Designing a minibinder against an archaeal NrdH-redoxin

The binder covers a surface of NrdH-redoxin formed by a short helix and the loops nearby. Nonpolar side chains lie there alongside a serine, exposed backbone and positively charged arginines.

Target sequence: MTRVVVYTAPNSEWCEKVKQFLKENDIRFDEVDLSKEPERIRELEQKSGQRGVPVIDVDGVIVVGFDEEKLIKALHL

Starting binder, 94 residues: PSNIILNPEEKELAEEIADNFYQLAYILGGQIPGAAEEVKEIAEKVLESEGDEELKKEALEILKKKYPNNKEAQKVYREIERKLKRFKRLLKQQ

The predicted pose of the binder on its target:
């Protein structure tokens, strides 16, 4: 079972595009809103090497930003 | 780099303060064009400031003056203020 986590912030067009892409492909995901959980910002930096959003963690495969090609590959779509 | 060596408690608190500044970038960035980038730059300076308590305090005052009316940001400003007071006390004990 593939675990997908999306790191987001409010009012981000790119975060909404990622979430919409995942929903359109019937991919369940957990959302981490960094404006509400600042203690997880260091987790994001450790995984991705940076603090920008969105970041998608697909079973340990880190996709920074809305990279559709990389998401398709990581999700086996 | 700072000429002050932070013990583990001071280092963790400095990182928590920096996290709060990044939190402000996320909160404010959706409401004002360009605010996310500006606040992110300030947060990066705070992260790099290590033991420089005055830099962190100055950064907070800049943001409070520039973005005074956001309810979510106000909660974070108060949290940073509490952490800065504790940080200053820890540094004096060193």
């Amino acid at each position: 079972m593939t675990r997908v986590v999306v790191y987001t912030a409010p009012n981000s067009e790119w975060c909404e595009k990622v979430k919409q892409f995942l929903k359109e492909n019937d991919i369940r995901f957990d959302e981490v809103d960094l404006s509400k959980e600042p203690e997880r910002i260091r987790e994001l930096e450790q995984k991705s090497g940076q603090r920008g959003v969105p970041v998608i963690d697909v079973d340990g495969v880190i996709v920074v930003g809305f990279d559709e090609e990389k998401l398709i590959k990581a999700l086996h779509l | 780099p700072s000429n002050i060596i932070l013990n583990p408690e001071e280092k963790e608190l400095a990182e928590e303060i920096a996290d709060n500044f990044y939190q402000l970038a996320y909160i404010l960035g959706g409401q004002i064009p360009g605010a996310a980038e500006e606040v992110k730059e300030i947060a990066e300076k705070v992260l790099e400031s290590e033991g420089d308590e005055e830099l962190k305090k100055e950064a907070l005052e800049i943001l409070k003056k520039k973005y005074p009316n956001n309810k979510e940001a106000q909660k974070v400003y108060r949290e940073i203020e509490r952490k800065l007071k504790r940080f200053k006390r820890l540094l004096k004990q060193q």

The structures and outcomes here all come from computer prediction, not from laboratory measurement. Each mutant carries one substitution in the binder and is compared with the baseline, the best design up to that point.

1. What does Y22S do in the binder's first helix, where Tyr22 rests against the target's Arg51? The mutant ranks worse and is set aside. The model cannot place it reliably on the target. Serine is probably too small to replace the broad face that a ring offers to arginine.

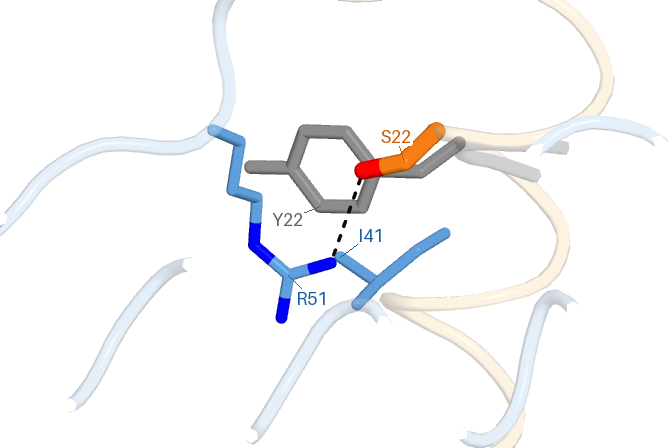
Y22S beside the target's Ile41 and Arg51, with the old side chain gray, the new one orange and target residues blue. Throughout, dashed lines are the polar contacts of just the one model drawn; only those that persist from model to model count as bonds in the text.

2. How does N20M fare, given that Asn20, in the same helix, only grazes the target's Pro38? It is a poorer predicted binder and is dropped. Its position on the target is uncertain, and so faint an original contact does little to explain the loss.

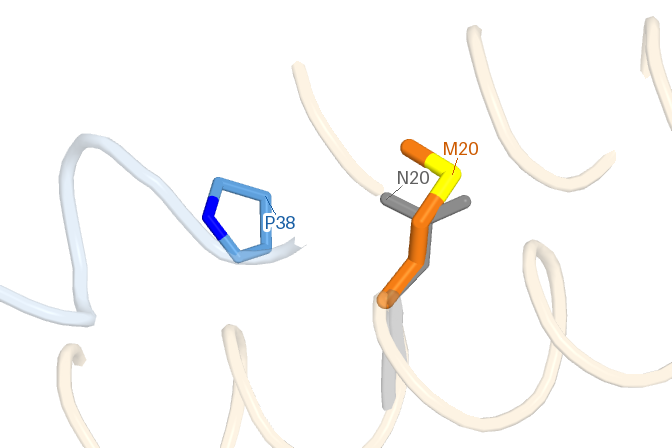
N20M near the target's Pro38.

3. What happens when Y22F removes the hydroxyl from the binder ring that lies on the target's Arg51? The modelled interface improves, and Phe22 joins the baseline. The ring keeps Arg51 and now also meets the target's Ile41. A wholly nonpolar ring probably settles more easily against isoleucine.

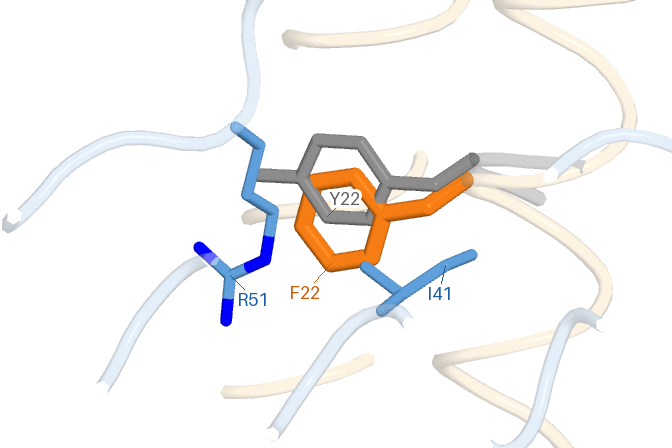
Y22F with the target's Ile41 and Arg51.

4. What follows from E12K, which reverses the charge of Glu12, a first-helix residue salt-bridged to the target's Arg42? This mutant ranks worse and is discarded. No dependable pose emerges. Lysine cannot form the bridge and may be repelled by the arginine.

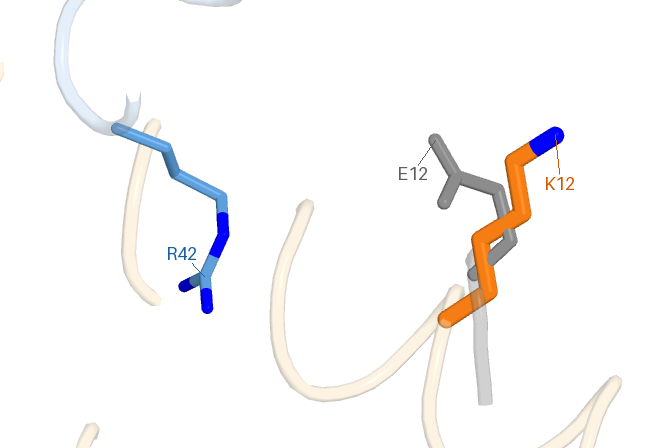
E12K next to the target's Arg42.

5. Can a ring, introduced by E12Y, stand in for the salt bridge between binder Glu12 and target Arg42? The modelled interface deteriorates, so Glu12 stays. Tyrosine only brushes Arg42. Aromatic rings can stack on arginine, but here that seems a poor exchange for paired charges.

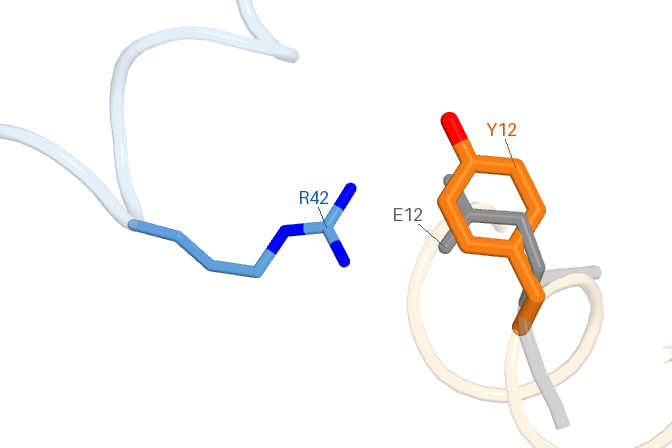
E12Y alongside the target's Arg42.

6. What does Y26M do further along the first helix? Binder Tyr26 nestles against the target's Ala9, Leu34, Ser35 and Ile41 and hydrogen-bonds to the backbone of Arg51. The mutant ranks far worse and is rejected. It has no trustworthy placement, probably because flexible methionine offers neither the ring's shape nor its hydroxyl.

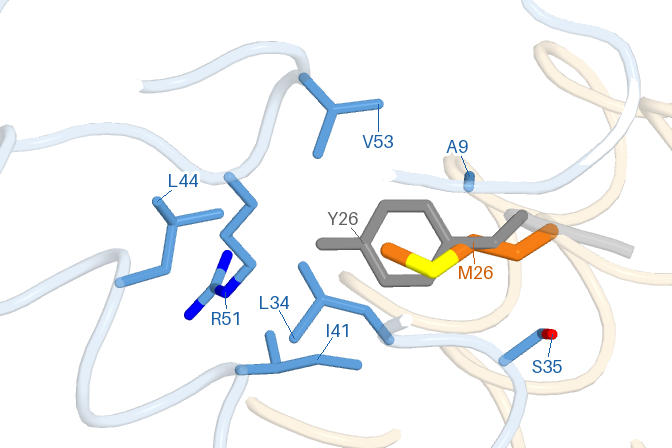
Y26M among the target's Ala9, Leu34, Ser35, Ile41 and Arg51.

7. How does L47E affect the binder's second helix, where Leu47 makes only glancing contact with the target's Arg51? The result is a better predicted binder, and Glu47 is carried forward with Phe22. The glutamate forms a salt bridge with Arg51, which likely turns a marginal contact into a useful attraction.

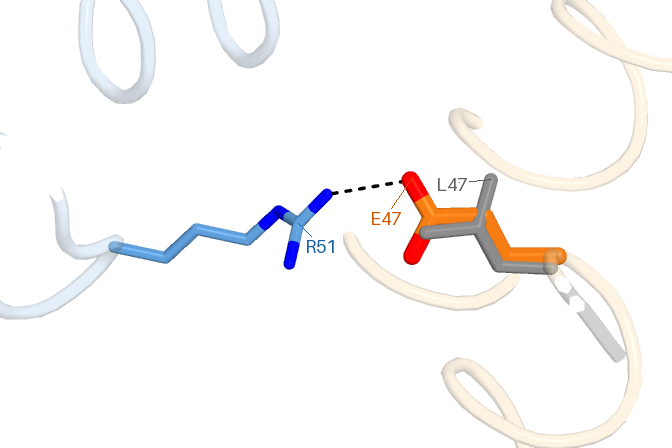
L47E and the target's Arg51.

8. With Glu47 in place, what does Y26M do? Binder Tyr26 still lies against the target's Ala9, Leu34, Ser35 and Ile41, bonded to the Arg51 backbone. Again the mutant ranks far worse, and the baseline stands. The pose is once more uncertain, suggesting that the added salt bridge cannot compensate for losing tyrosine.

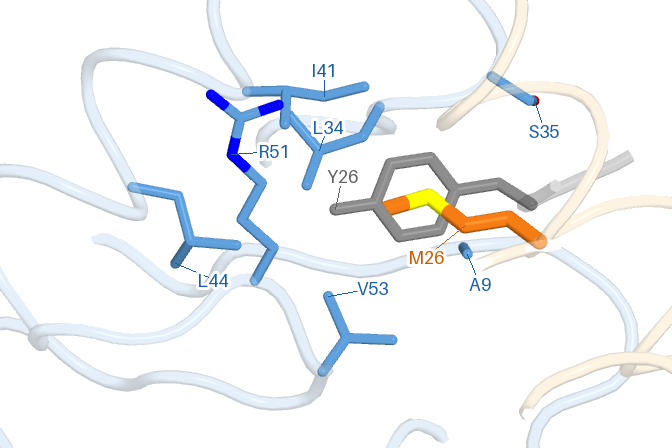
Y26M amid the target's Ala9, Leu34, Ser35, Ile41 and Arg51.

9. Does branched leucine, through Y26L, suit the spot where binder Tyr26 packs into the target and bonds to its Arg51 backbone? The modelled interface deteriorates sharply, and tyrosine is retained. The model finds no convincing arrangement. Hydrophobicity alone appears insufficient, although neither replacement separates the value of the ring from that of the hydroxyl.

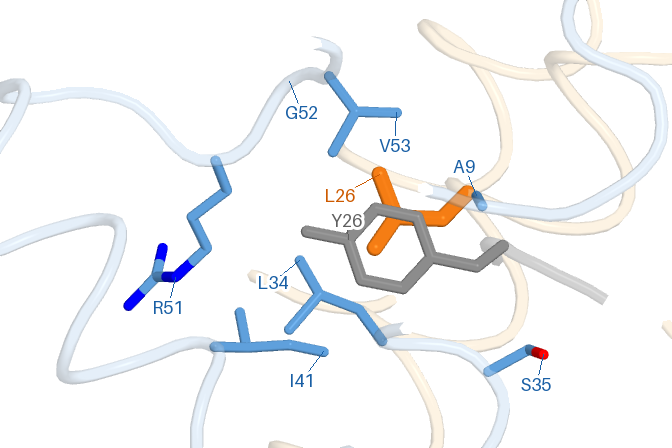
Y26L surrounded by the target's Ala9, Leu34, Ser35, Ile41 and Arg51.

10. What comes of N20I, at the binder asparagine that just reaches the target's Pro38? It is a much poorer predicted binder and goes no further. Its docking is unresolved. Both nonpolar replacements lose ground, so this position may prefer a small polar residue, but the contacts do not show why.

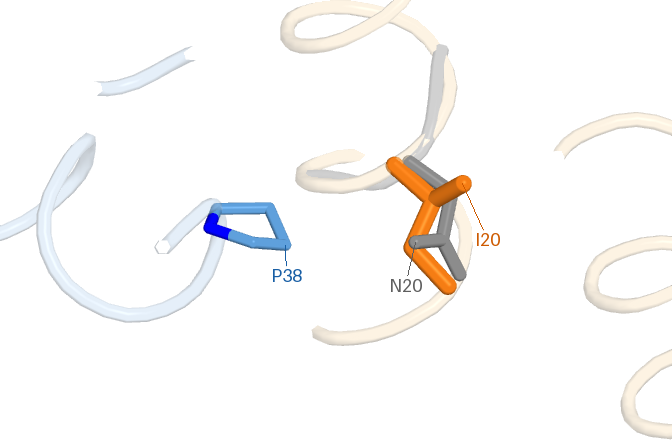
N20I, laid onto the earlier design's pose, near the target's Pro38.

11. What is the effect of Q23P in the first helix? Binder Gln23 lies against the target's Ser35 and Pro38 and hydrogen-bonds to the Ser35 backbone. The mutant ranks far worse, so Gln23 remains. No reliable complex is predicted. Proline cannot donate that hydrogen bond and may also distort the helix carrying most of the interface.

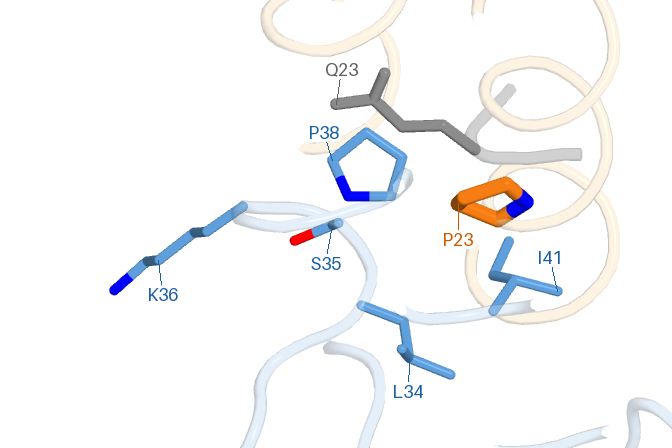
Q23P with the target's Leu34, Ser35, Lys36, Pro38 and Ile41.

12. How does E15A fare, when Glu15 in the first helix both leans on the target's Arg42 and forms a salt bridge with it? It ranks better, and Ala15 enters the baseline. Alanine still touches Arg42, though the bridge is gone. With binder Glu12 and Asp19 also pairing with that arginine, another acid may be redundant, and alanine favors a helix.

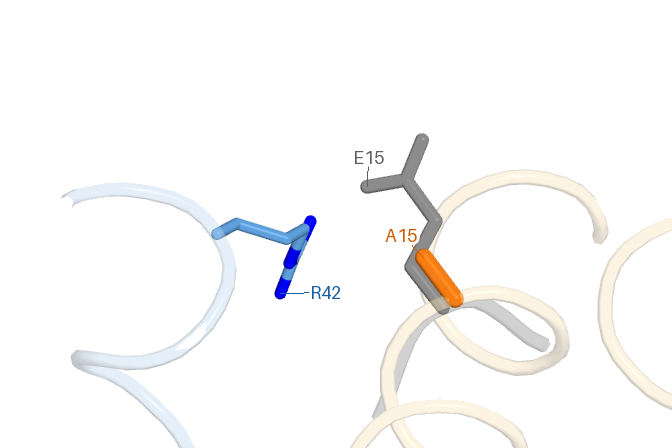
E15A against the target's Arg42.

13. What if E12Q swaps the binder acid bridging to the target's Arg42 for an amide of similar size? The modelled interface deteriorates, and the substitution is not kept. Gln12 has no lasting contact with the target. Binder Asp19 stops packing on Arg42, Phe22 loses the target's Ile41, and binder Glu47 comes near the like-charged target Glu45. All three replacements at position 12 point to a need for negative charge.

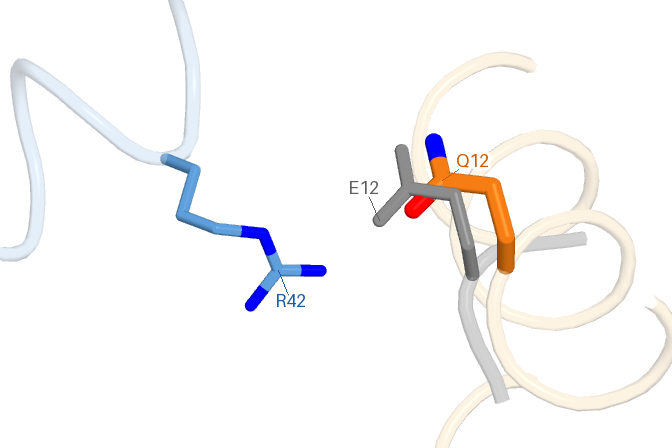
E12Q beside the target's Arg42.

14. What does F22L change, where binder Phe22 sits against the target's Ile41 and Arg51? The mutant is a far poorer predicted binder, so Phe22 stays. Leucine reaches the same residues, but binder Asp19 no longer packs on the target's Arg42, and binder Glu47 approaches the target's negative Glu45. A flat ring may hold the binder in an orientation that leucine cannot maintain.

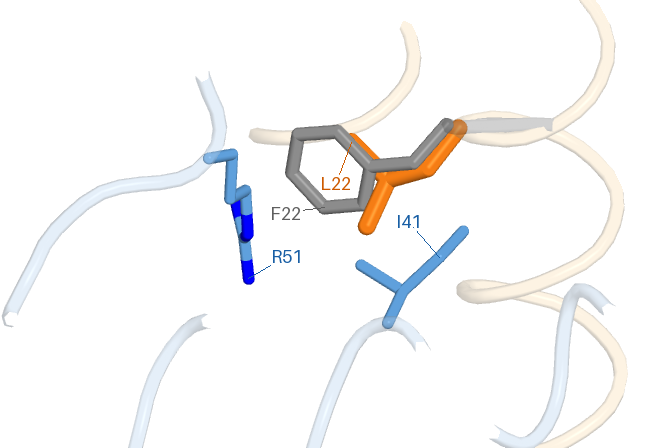
F22L with the target's Ile41 and Arg51.

15. How does the first helix take D19Y? Binder Asp19 touches the target's Pro38 and Arg42 and is salt-bridged to the latter. This mutant ranks far worse and is left behind. Its binding mode is uncertain. Tyrosine removes the charge and adds bulk, and either could be responsible.

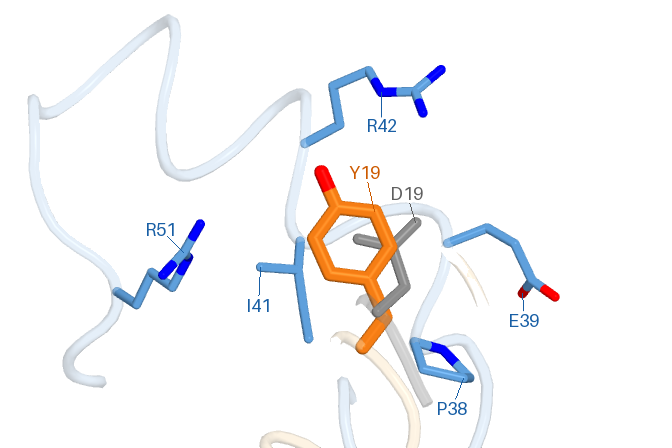
D19Y near the target's Pro38, Glu39, Ile41, Arg42 and Arg51.

16. What happens with E47T, at the second-helix glutamate paired with the target's Arg51? The modelled interface deteriorates greatly, and Glu47 is retained. Threonine makes no consistent target contact, and binder Ile27 loses its contact with the target's Ser35. Like the original leucine, threonine is uncharged, which supports the salt bridge as the source of glutamate's advantage.

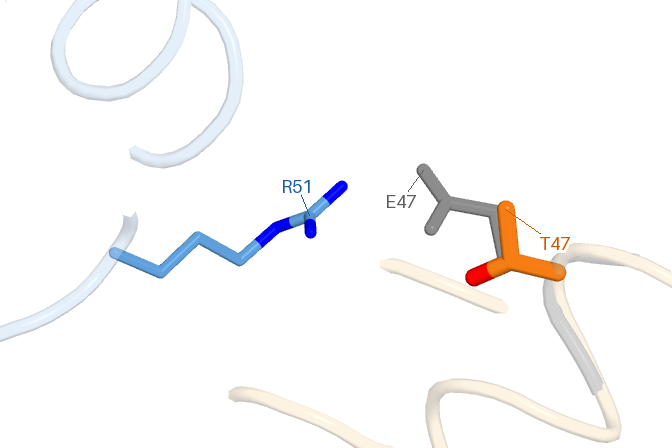
E47T and the target's Arg51.

17. What does A25M do at Ala25, a first-helix residue with no persistent target contact? The mutant ranks better and becomes the baseline. Methionine just reaches the target's Arg51. It may add a little packing around that arginine, but so light a touch does not fully explain the gain.

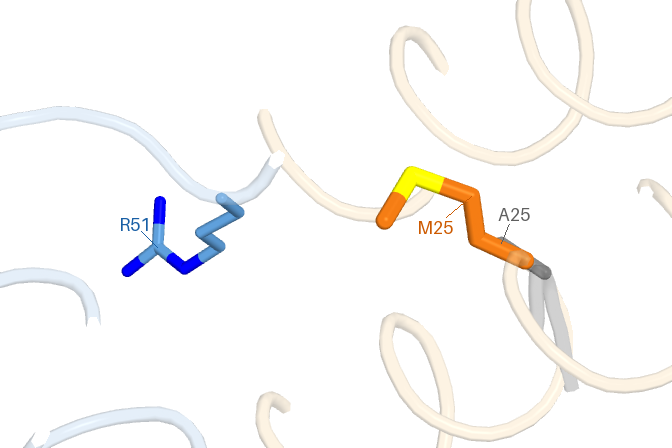
A25M near the target's Arg51.

The best design overall combines Y22F/L47E/E15A/A25M. It ranks far better than the starting binder, and its interface is predicted with confidence.

Final sequence: PSNIILNPEEKELAAEIADNFFQLMYILGGQIPGAAEEVKEIAEKVEESEGDEELKKEALEILKKKYPNNKEAQKVYREIERKLKRFKRLLKQQ

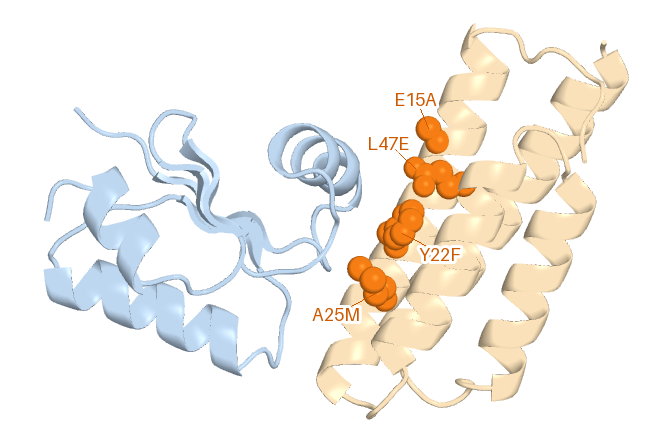
The whole final complex, with the target pale blue, the binder pale orange and side chains that differ from the start shown as orange spheres.

The predictions favor a binder that combines aromatic packing with well-placed acids. Tyrosine at binder position 26 appears to be the anchor, lying against the target's Ala9, Leu34, Ser35, Ile41 and Val53 and hydrogen-bonding to the Arg51 backbone. Position 22 does best with phenylalanine, against the target's Ile41 and Arg51. Binder Gln23 supplies a hydrogen bond to the target's Ser35 backbone, with binder Ile27 packing on the same serine.

For the target's arginines, the predictions favor binder Glu12 and Asp19 facing Arg42, and Glu47 facing Arg51. More acid is not always better, since position 15 prefers alanine to glutamate. Methionine is favored over alanine at position 25. They argue against non-aromatic residues at 22 or 26, proline at 23, large nonpolar residues at 20, and giving up the negative charge at 12, 19 or 47.